Researcher: The target is a DUF1320 domain-containing protein from Rhizobium: MAAYATLADLLARAGEDEILQVADRDGDGAADQDVIASAIAAAESEINGYIGARYRLPLSTIPDLVTTWAVSIARYHLHRDGAPEHVVRDWKSAMDGLRDVARSLVSLPVSDGAQPSADDAGRVILVKQRPAWGGFGGFP

The starting antibody Fv, numbered sequentially along each chain, is: VH: QVQLKESGPGLVAPSQSLSITCTVSGFDLAYYYFSWIRQPPGKGLEWLGVIDLSGKEDYNSAFLSRLSISKDNSKSQVFLKMNSLQTDDTAIYYCVRRKINGMDVWGAGTTVTVSS VL: DVLMTQTPLSLPVSLGDQASISCRSSQSLLDSNGDNYLEWYLQKPGQSPQLLIYKATNRGSGVPDRFSGSGSGTDFTLKINRVEAEDLGLYYCFQSLYLPQTFGGGTKLEIK

Folding the sequences together gives this model.
Amino acid sequence: MAAYATLADLLARAGEDEILQVADRDGDGAADQDVIASAIAAAESEINGYIGARYRLPLSTIPDLVTTWAVSIARYHLHRDGAPEHVVRDWKSAMDGLRDVARSLVSLPVSDGAQPSADDAGRVILVKQRPAWGGFGGFP
Amino acid sequence: QVQLKESGPGLVAPSQSLSITCTVSGFDLAYYYFSWIRQPPGKGLEWLGVIDLSGKEDYNSAFLSRLSISKDNSKSQVFLKMNSLQTDDTAIYYCVRRKINGMDVWGAGTTVTVSS
Amino acid sequence: DVLMTQTPLSLPVSLGDQASISCRSSQSLLDSNGDNYLEWYLQKPGQSPQLLIYKATNRGSGVPDRFSGSGSGTDFTLKINRVEAEDLGLYYCFQSLYLPQTFGGGTKLEIK
């Protein structure tokens, strides 16, 4: 069964600093594997709840759009104390897409050709004393 | 158990290249940073560079043109390459697991001697 | 590069003494969140270094409470309340805030 999303997908969308901030629940300075796995699993379960009436699960191939939605939903779940506005917006967009699929207004692309998404959520830039610190050991 | 094990060439001739493989066990290397650190005989510790979760590297500027750090998450391996070795590159080379809260797991190190 | 200066270079002690090691950085290690990115490591004879202290004051996992770190900005101190034989070796401070990350020159804790 192919995963809808991976840690690499989350890092590409959210950047390292965000993932370390929201996923280090035991405070040891590393993202907790169980926290990440749980957020991805929750996203998969939610997606399957919307598409399962129309599509045979597990999906034989994972459309890019499903990965995009899974990343948006998992990212939202990782922000347990409230998500930034752009994370909430991406989550709402994913949920709208899933409702459209469930209502038969759109179909998932079962072949190559999933619609591209604007997935560049920009890396959080930590301001450090120059010469610039490049994304390691900055803001908690 | 959590372990890092370096494997390197031992003896290397001057002007040649060094390759060291760090094999990781007991944890998923994708969730950690990795540093390379060396210690010349009778001298202190020297930071060589780091690789982050996404595979982006940062190097000590004294070695920038000679160093390459990479990793393969699927093989649980981290790699150090260093070109143009000279006798003063003789040292113990350490693979080190790094978190925001410090370098918490160190390999035993591998000794590299550069001699003609 | 951030220069890390440790004093003393050699610290002879008797077992049971209090020991104190100083580390000074050429730039402040305090970030905008109030964290000091200063770490302390112990290298026992014939062994790899091990983490003692992170963020200037926090003990690493399994580190005895006789070790304590203090300081902020550019001046940091490691104290050992009652030195034991297993504490002997080389102590290094390390800054992780600026690239390149840099070690201090080391302090040898040894028996008088």
């Amino acid at each position: 069964m192919a995963a809808y999303a991976t840690l690499a997908d989350l890092l590409a969308r959210a950047g390292e600093d965000e993932i370390l901030q929201v996923a280090d629940r035991d405070g040891d300075g590393a993202a907790d594997q169980d926290v990440i796995a749980s957020a991805i699993a929750a996203a998969e379960s939610e997606i399957n709840g919307y598409i399962g009436a129309r599509y045979r699960l597990p999906l034989s191939t994972i459309p890019d759009l499903v990965t995009t939605w899974a990343v948006s939903i998992a990212r939202y779940h990782l922000h347990r104390d409230g998500a930034p506005e752009h994370v909430v917006r991406d989550w709402k967009s994913a949920m709208d897409g899933l409702r459209d699929v469930a209502r038969s207004l759109v179909s998932l692309p079962v072949s190559d050709g999933a619609q591209p998404s604007a997935d560049d959520a920009g890396r959080v830039i930590l301001v450090k004393q120059r010469p610039a610190w490049g994304g390691f050991g900055g803001f908690p | 158990q959590v372990q890092l094990k370096e494997s390197g060439p031992g003896l290397v001739a001057p002007s040649q290249s060094l390759s060291i493989t760090c094999t990781v066990s007991g944890f998923d290397l994708a969730y950690y940073y990795f540093s390379w650190i060396r210690q010349p005989p009778g001298k202190g510790l020297e930071w060589l560079g780091v690789i982050d979760l996404s595979g982006k590297e940062d190097y000590n500027s004294a070695f920038l043109s000679r160093l390459s750090i990479s990793k393969d998450n699927s093989k649980s391996q981290v790699f150090l390459k260093m070109n143009s070795l000279q006798t003063d590159d003789t040292a113990i080379y350490y693979c080190v697991r790094r978190k925001i809260n410090g370098m918490d797991v160190w390999g035993a190190g591998t000794t590299v001697t550069v001699s003609s | 590069d951030v220069l890390m200066t440790q004093t003393p270079l050699s610290l002879p002690v008797s077992l049971g003494d209090q020991a104190s090691i100083s580390c000074r950085s050429s730039q402040s290690l305090l970030d905008s969140n109030g964290d000091n990115y200063l770490e302390w490591y112990l290298q026992k004879p014939g062994q790899s270094p091990q983490l003692l202290i992170y963020k200037a004051t926090n003990r690493g996992s399994g580190v005895p409470d006789r070790f304590s770190g203090s300081g902020s900005g550019t001046d940091f101190t490691l104290k050992i309340n009652r030195v034991e034989a297993e504490d002997l070796g080389l102590y290094y401070c390390f800054q992780s805030l600026y690239l390149p990350q840099t070690f201090g020159g080391g302090t040898k804790l040894e028996i008088k």

Modeller: All structures and binding changes here are computed predictions, not laboratory measurements.

Researcher: What do heavy Ile100→Arg and light Asn33→Asp do?

Modeller: Heavy Ile100 packs against target Leu20 and Gly29, with a backbone hydrogen bond to Gly29; light Asn33 has no stable contact. The pair is expected to make little difference, so the baseline stays. The pose shifts, and arginine loses Leu20 but keeps the backbone bond, which needs no particular side chain. Light Asp33 also makes no lasting contact.

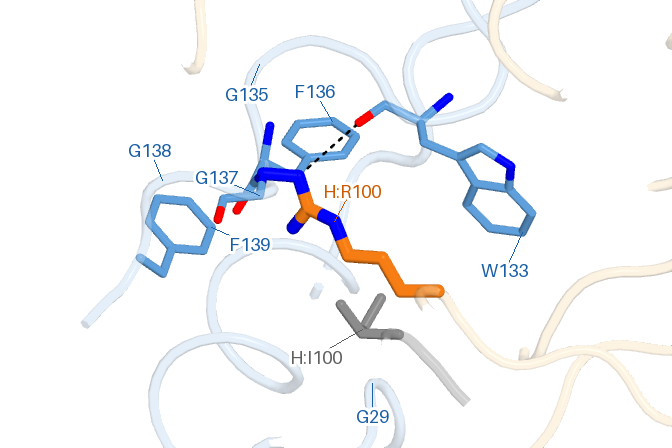
Heavy Ile100→Arg near target Gly29 and Phe136, with the old side chain gray, the new orange and the target blue. Throughout, dashed lines are the polar contacts of just the one model drawn; the text counts only contacts that most of the models share.

Researcher: And heavy Leu53→Thr with heavy Arg98→Glu?

Modeller: Leu53 sits against target Leu11, Glu16 and Leu20, its backbone hydrogen-bonding to Glu16; Arg98 has no steady contact. This variant is expected to hurt badly, and no reliable pose emerges. Threonine may be too short and polar for those leucines, though the charge reversal could also matter.

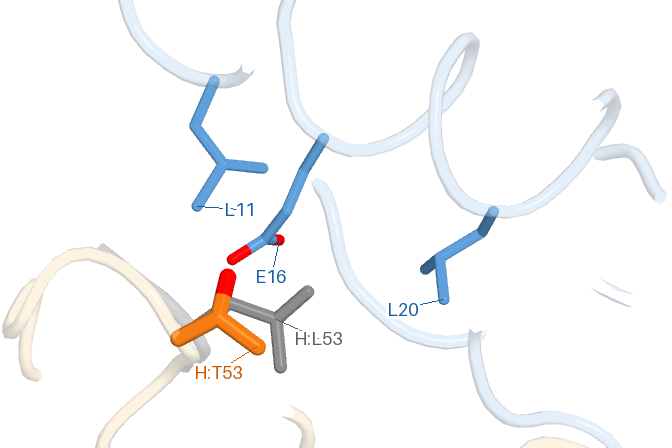
Heavy Leu53→Thr overlaid on the baseline pose, with target Leu11, Glu16 and Leu20.

Researcher: What about heavy Tyr33→Ile with light Tyr37→His?

Modeller: Heavy Tyr33 hydrogen-bonds to target Glu16 and rests on Leu20; light Tyr37 has no consistent contact. No real change is expected, and neither is kept. In a shifted pose, isoleucine only grazes Glu16 and histidine stays unengaged, suggesting that the tyrosine's hydrogen bond is dispensable.

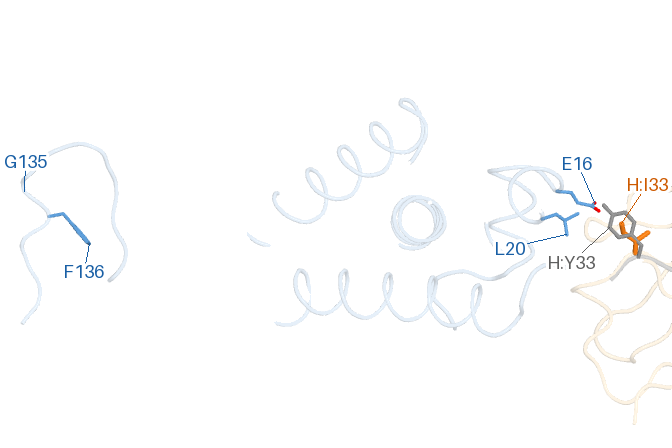
Heavy Tyr33→Ile with target Glu16, Leu20, Gly135 and Phe136.

Researcher: Heavy Tyr31→Phe with heavy Leu53→Phe?

Modeller: Tyr31 lies against target Leu7, Ala31, Gln33 and Ile36, while Leu53 covers Leu11, Glu16 and Leu20. Together they are expected to hurt greatly. The pose becomes uncertain; either the missing hydroxyl or the extra bulk at heavy 53 could be responsible.

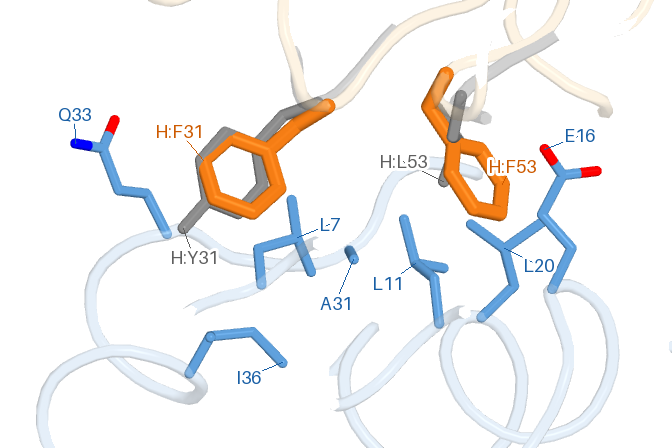
Heavy Tyr31→Phe and Leu53→Phe overlaid on the baseline pose, with target Leu7, Leu11, Leu20 and Ile36.

Researcher: How do heavy Tyr33→Phe and heavy Ile100→Leu fare?

Modeller: Both original residues touch target Leu20, with Tyr33 bonding to Glu16 and Ile100 to Gly29. The pair is expected to help and becomes the baseline. The pose shifts: Phe33 packs against Glu16 and Leu20 without the hydrogen bond, and Leu100 retains isoleucine's contacts. A better hydrophobic fit around Leu20 is plausible, but neither substitution can take sole credit.

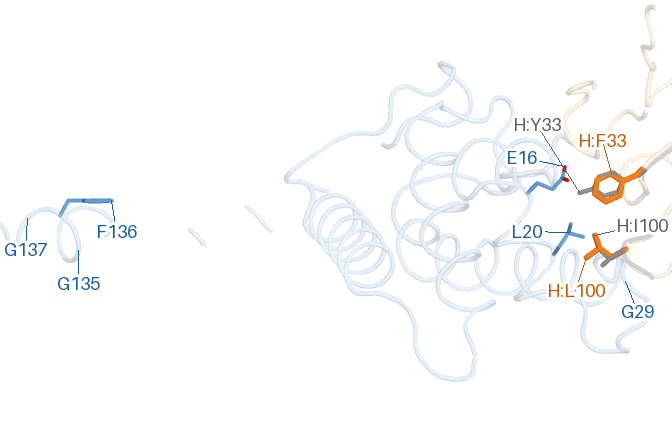
Heavy Ile100→Leu and Tyr33→Phe with target Glu16, Leu20 and Gly29.

Researcher: What about heavy Tyr31→Ile alone?

Modeller: The tyrosine now spans target Leu7, Ala31, Asp32, Gln33 and Ile36. Replacing it is expected to hurt severely, leaving no dependable pose. A compact, branched side chain probably cannot cover that broad patch.

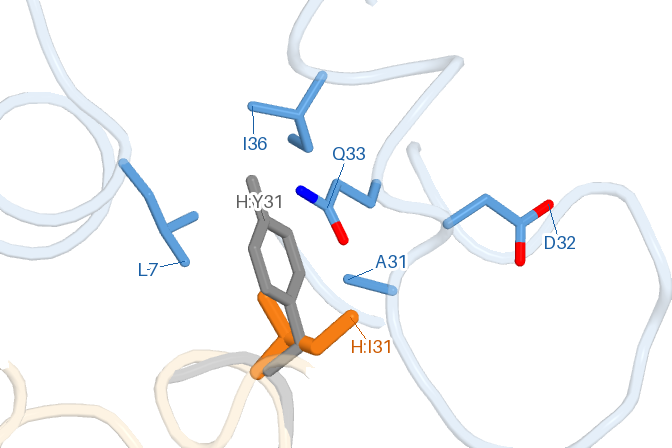
Heavy Tyr31→Ile overlaid on the baseline pose, with target Leu7, Ala31, Asp32, Gln33 and Ile36.

Researcher: Heavy Ser54→Phe with heavy Leu100→Phe?

Modeller: Ser54 brushes target Leu11 and Glu16; Leu100 meets Leu20 and Gly29. The variant is expected to hurt badly. With no trustworthy pose, crowding by one or both rings is only a guess.

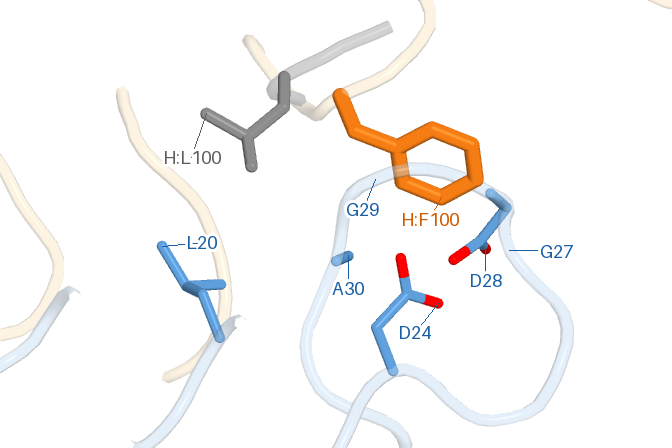
Heavy Leu100→Phe overlaid on the baseline pose, with target Leu20, Asp24 and Gly29.

Researcher: And heavy Phe33→Leu with heavy Leu53→Tyr?

Modeller: Phe33 contacts target Glu16 and Leu20; Leu53 now contacts Leu11 and Glu16. These are expected to hurt considerably, and the placement is unresolved. Isoleucine was tolerated at heavy 33 earlier, so suspicion leans toward the bulky tyrosine.

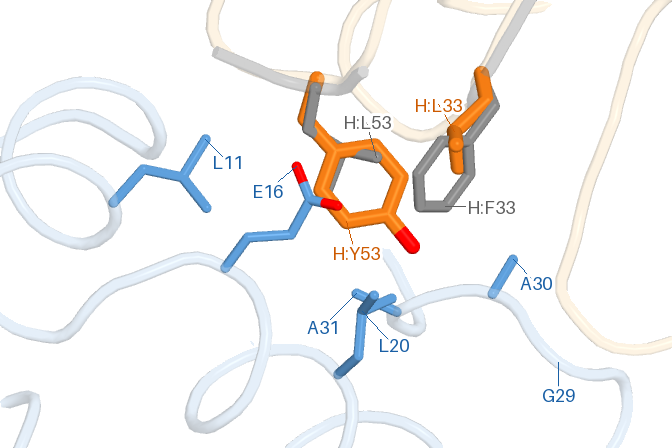
Heavy Leu53→Tyr and Phe33→Leu overlaid on the baseline pose, with target Leu11, Glu16 and Leu20.

Researcher: What does heavy Tyr31→Leu do?

Modeller: It replaces the ring lying across target Leu7, Ile36 and Ala31 through Gln33. Like isoleucine, leucine is expected to hurt greatly and yields no convincing pose. Hydrophobicity alone seems insufficient here.

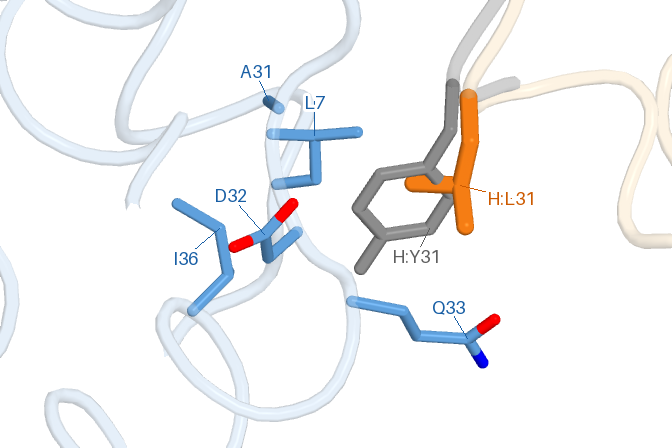
Heavy Tyr31→Leu overlaid on the baseline pose, with target Leu7, Ala31, Asp32, Gln33 and Ile36.

Researcher: Heavy Leu53→Val with heavy Ser54→Ala?

Modeller: Both sit by target Leu11 and Glu16, the leucine firmly and the serine lightly. Shrinking them is expected to hurt severely. No pose is reliable; valine may fall short of Leu11, though the lost serine hydroxyl could contribute.

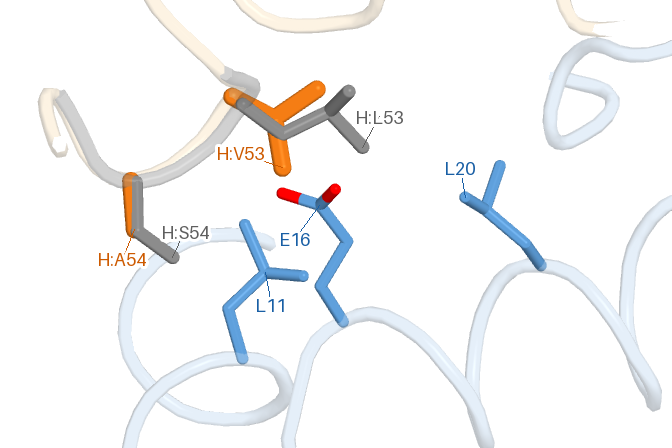
Heavy Leu53→Val and Ser54→Ala overlaid on the baseline pose, with target Leu11, Glu16 and Leu20.

Researcher: How about heavy Leu53→Phe with heavy Lys99→Leu?

Modeller: Leu53 meets target Leu11 and Glu16, while Lys99 runs along the target's Asp28–Ala30 loop and forms a salt bridge with Asp28. The combination is expected to hurt badly, with no settled pose. Leucine cannot form that bridge, but the added ring confounds the explanation.

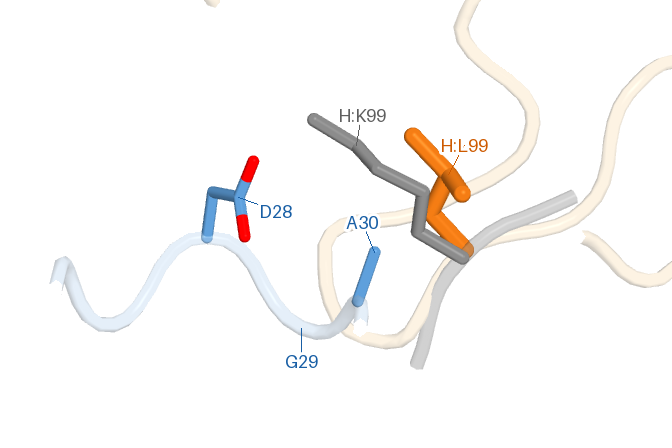
Heavy Lys99→Leu overlaid on the baseline pose, with target Asp28, Gly29 and Ala30.

Researcher: And heavy Asn101→Leu?

Modeller: Asn101 hydrogen-bonds to the backbone of target Gly27 and Asp28 and packs against Asp28 and Gly29. This is expected to hurt. Leucine keeps the packing but loses those bonds, and heavy Leu53 loses its backbone bond to Glu16. The exposed loop backbone apparently prefers a polar partner.

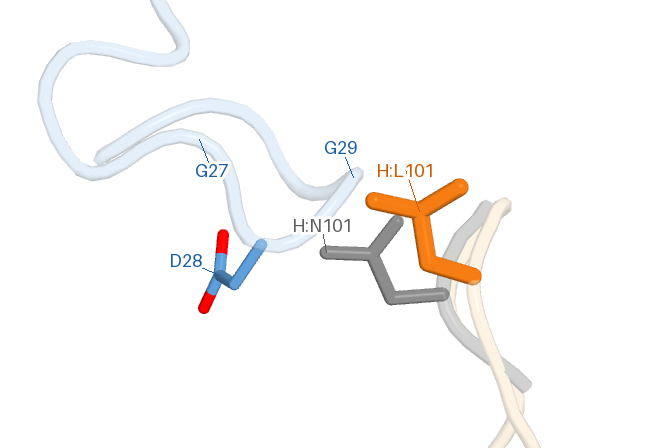
Heavy Asn101→Leu with target Gly27, Asp28 and Gly29.

Researcher: What about heavy Lys99→Ile alone?

Modeller: Lysine pairs with target Asp28 and lies along Gly29 and Ala30. Its replacement is expected to hurt greatly. No credible pose remains, suggesting that this acidic loop needs lysine's charge, its reach, or both.

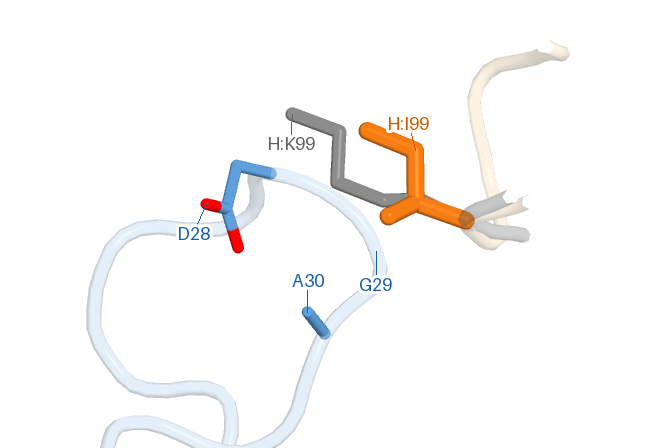
Heavy Lys99→Ile overlaid on the baseline pose, with target Asp28, Gly29 and Ala30.

Researcher: Heavy Ala30→Arg with heavy Tyr31→Glu?

Modeller: Heavy Ala30 just grazes target Leu7, and Tyr31 covers the Leu7–Ile36 patch. The pair is expected to hurt severely and leaves the pose undetermined. Glutamate probably suits neither those hydrophobic residues nor nearby target Asp32; arginine's share is unknown.

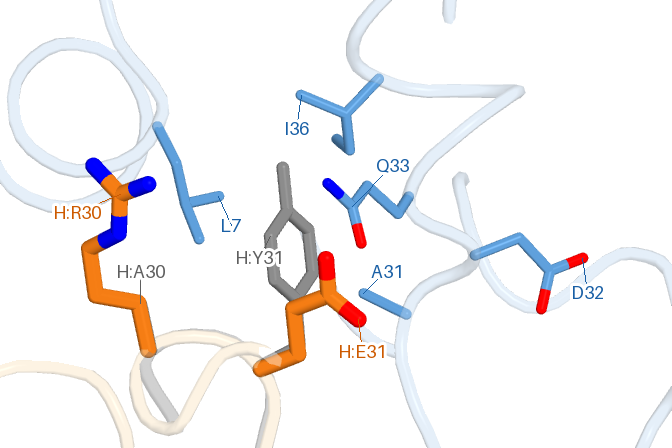
Heavy Tyr31→Glu and Ala30→Arg overlaid on the baseline pose, with target Leu7, Asp32 and Ile36.

Researcher: What do heavy Asp52→Asn and light Tyr37→Leu do?

Modeller: Heavy Asp52 presses against target Glu16, placing two negative charges together; light Tyr37 has no stable contact. This variant is expected to help, and both substitutions enter the baseline. Asn52 hydrogen-bonds to Glu16, while light Leu37 stays unengaged. Trading repulsion for a bond is the likely reason, although the pair isn't separated.

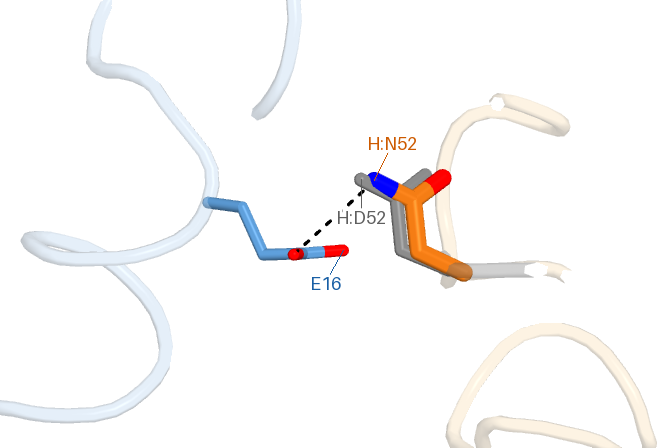
Heavy Asp52→Asn with target Glu16.

Researcher: And heavy Tyr31→Leu with heavy Tyr32→Phe?

Modeller: Tyr31 touches target Leu7, Ala31, Gln33 and Ile36; Tyr32 touches target Ala30. These are expected to hurt substantially. Heavy Leu31 keeps only Ala31 and Gln33, while Phe32 retains its contact. Heavy Leu53 regains Leu20, and heavy Asn101 loses Gly29. Uncovering Leu7 and Ile36 probably explains most of the damage.

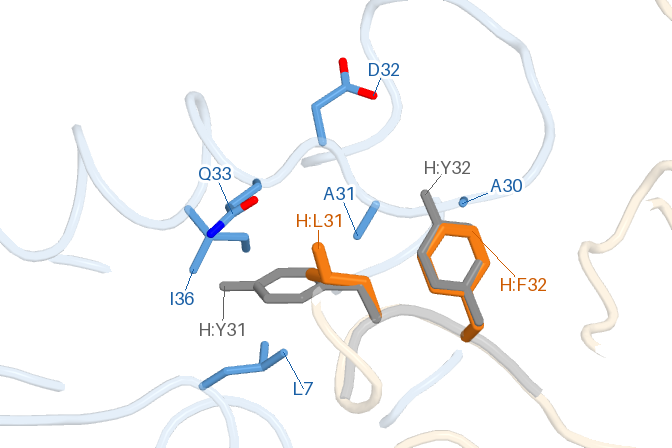
Heavy Tyr31→Leu and Tyr32→Phe with target Leu7, Ala30, Ala31, Gln33 and Ile36.

Researcher: What about heavy Asn52→His?

Modeller: Asn52 packs against target Glu16 and hydrogen-bonds to it. Histidine is expected to help and joins the baseline. It keeps both interactions, while heavy Ser54 gains a hydrogen bond to Glu16 and heavy Leu53 loses its backbone one. The ring may position the glutamate better, though the contacts don't fully explain the gain.

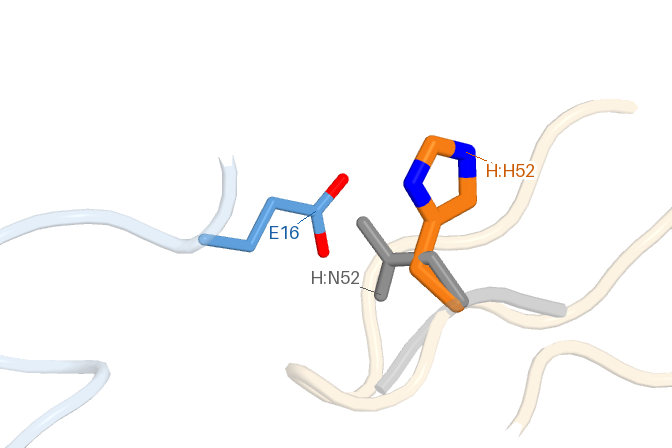
Heavy Asn52→His with target Glu16.

Researcher: Which design comes out best overall?

Modeller: That one, carrying heavy Tyr33→Phe, Asp52→His and Ile100→Leu, plus light Tyr37→Leu. It is predicted to bind far better than the start, with a confidently modelled interface.

Its sequence is: VH: QVQLKESGPGLVAPSQSLSITCTVSGFDLAYYFFSWIRQPPGKGLEWLGVIHLSGKEDYNSAFLSRLSISKDNSKSQVFLKMNSLQTDDTAIYYCVRRKLNGMDVWGAGTTVTVSS VL: DVLMTQTPLSLPVSLGDQASISCRSSQSLLDSNGDNLLEWYLQKPGQSPQLLIYKATNRGSGVPDRFSGSGSGTDFTLKINRVEAEDLGLYYCFQSLYLPQTFGGGTKLEIK

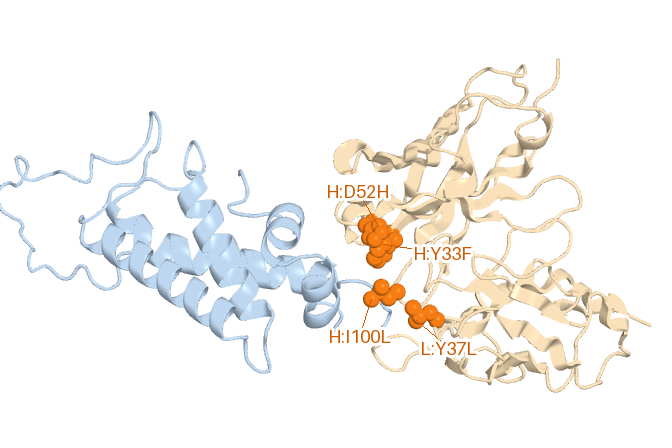
The final complex, with the target pale blue, the binder pale orange and the changed side chains as orange spheres.

Researcher: What does this target want from a binder?

Modeller: The predictions favor a heavy-chain grip on the target's helices and the loop between them. On the helices, keep heavy Tyr31 over Leu7 and Ile36, with hydrophobic heavy Phe33 and Leu100 against Leu20. Heavy Leu53 also looks worth keeping beside Leu11, although it was never changed alone. Target Glu16 favors hydrogen-bond donors, such as heavy His52 and Ser54. The target loop favors long, positive heavy Lys99 at Asp28, polar heavy Asn101 against its backbone, and a backbone bond from heavy 100 to Gly29.

Avoid negative charge beside target Glu16, aliphatic replacements at heavy 31, 99 or 101, and, more tentatively, anything larger or smaller than leucine at heavy 53.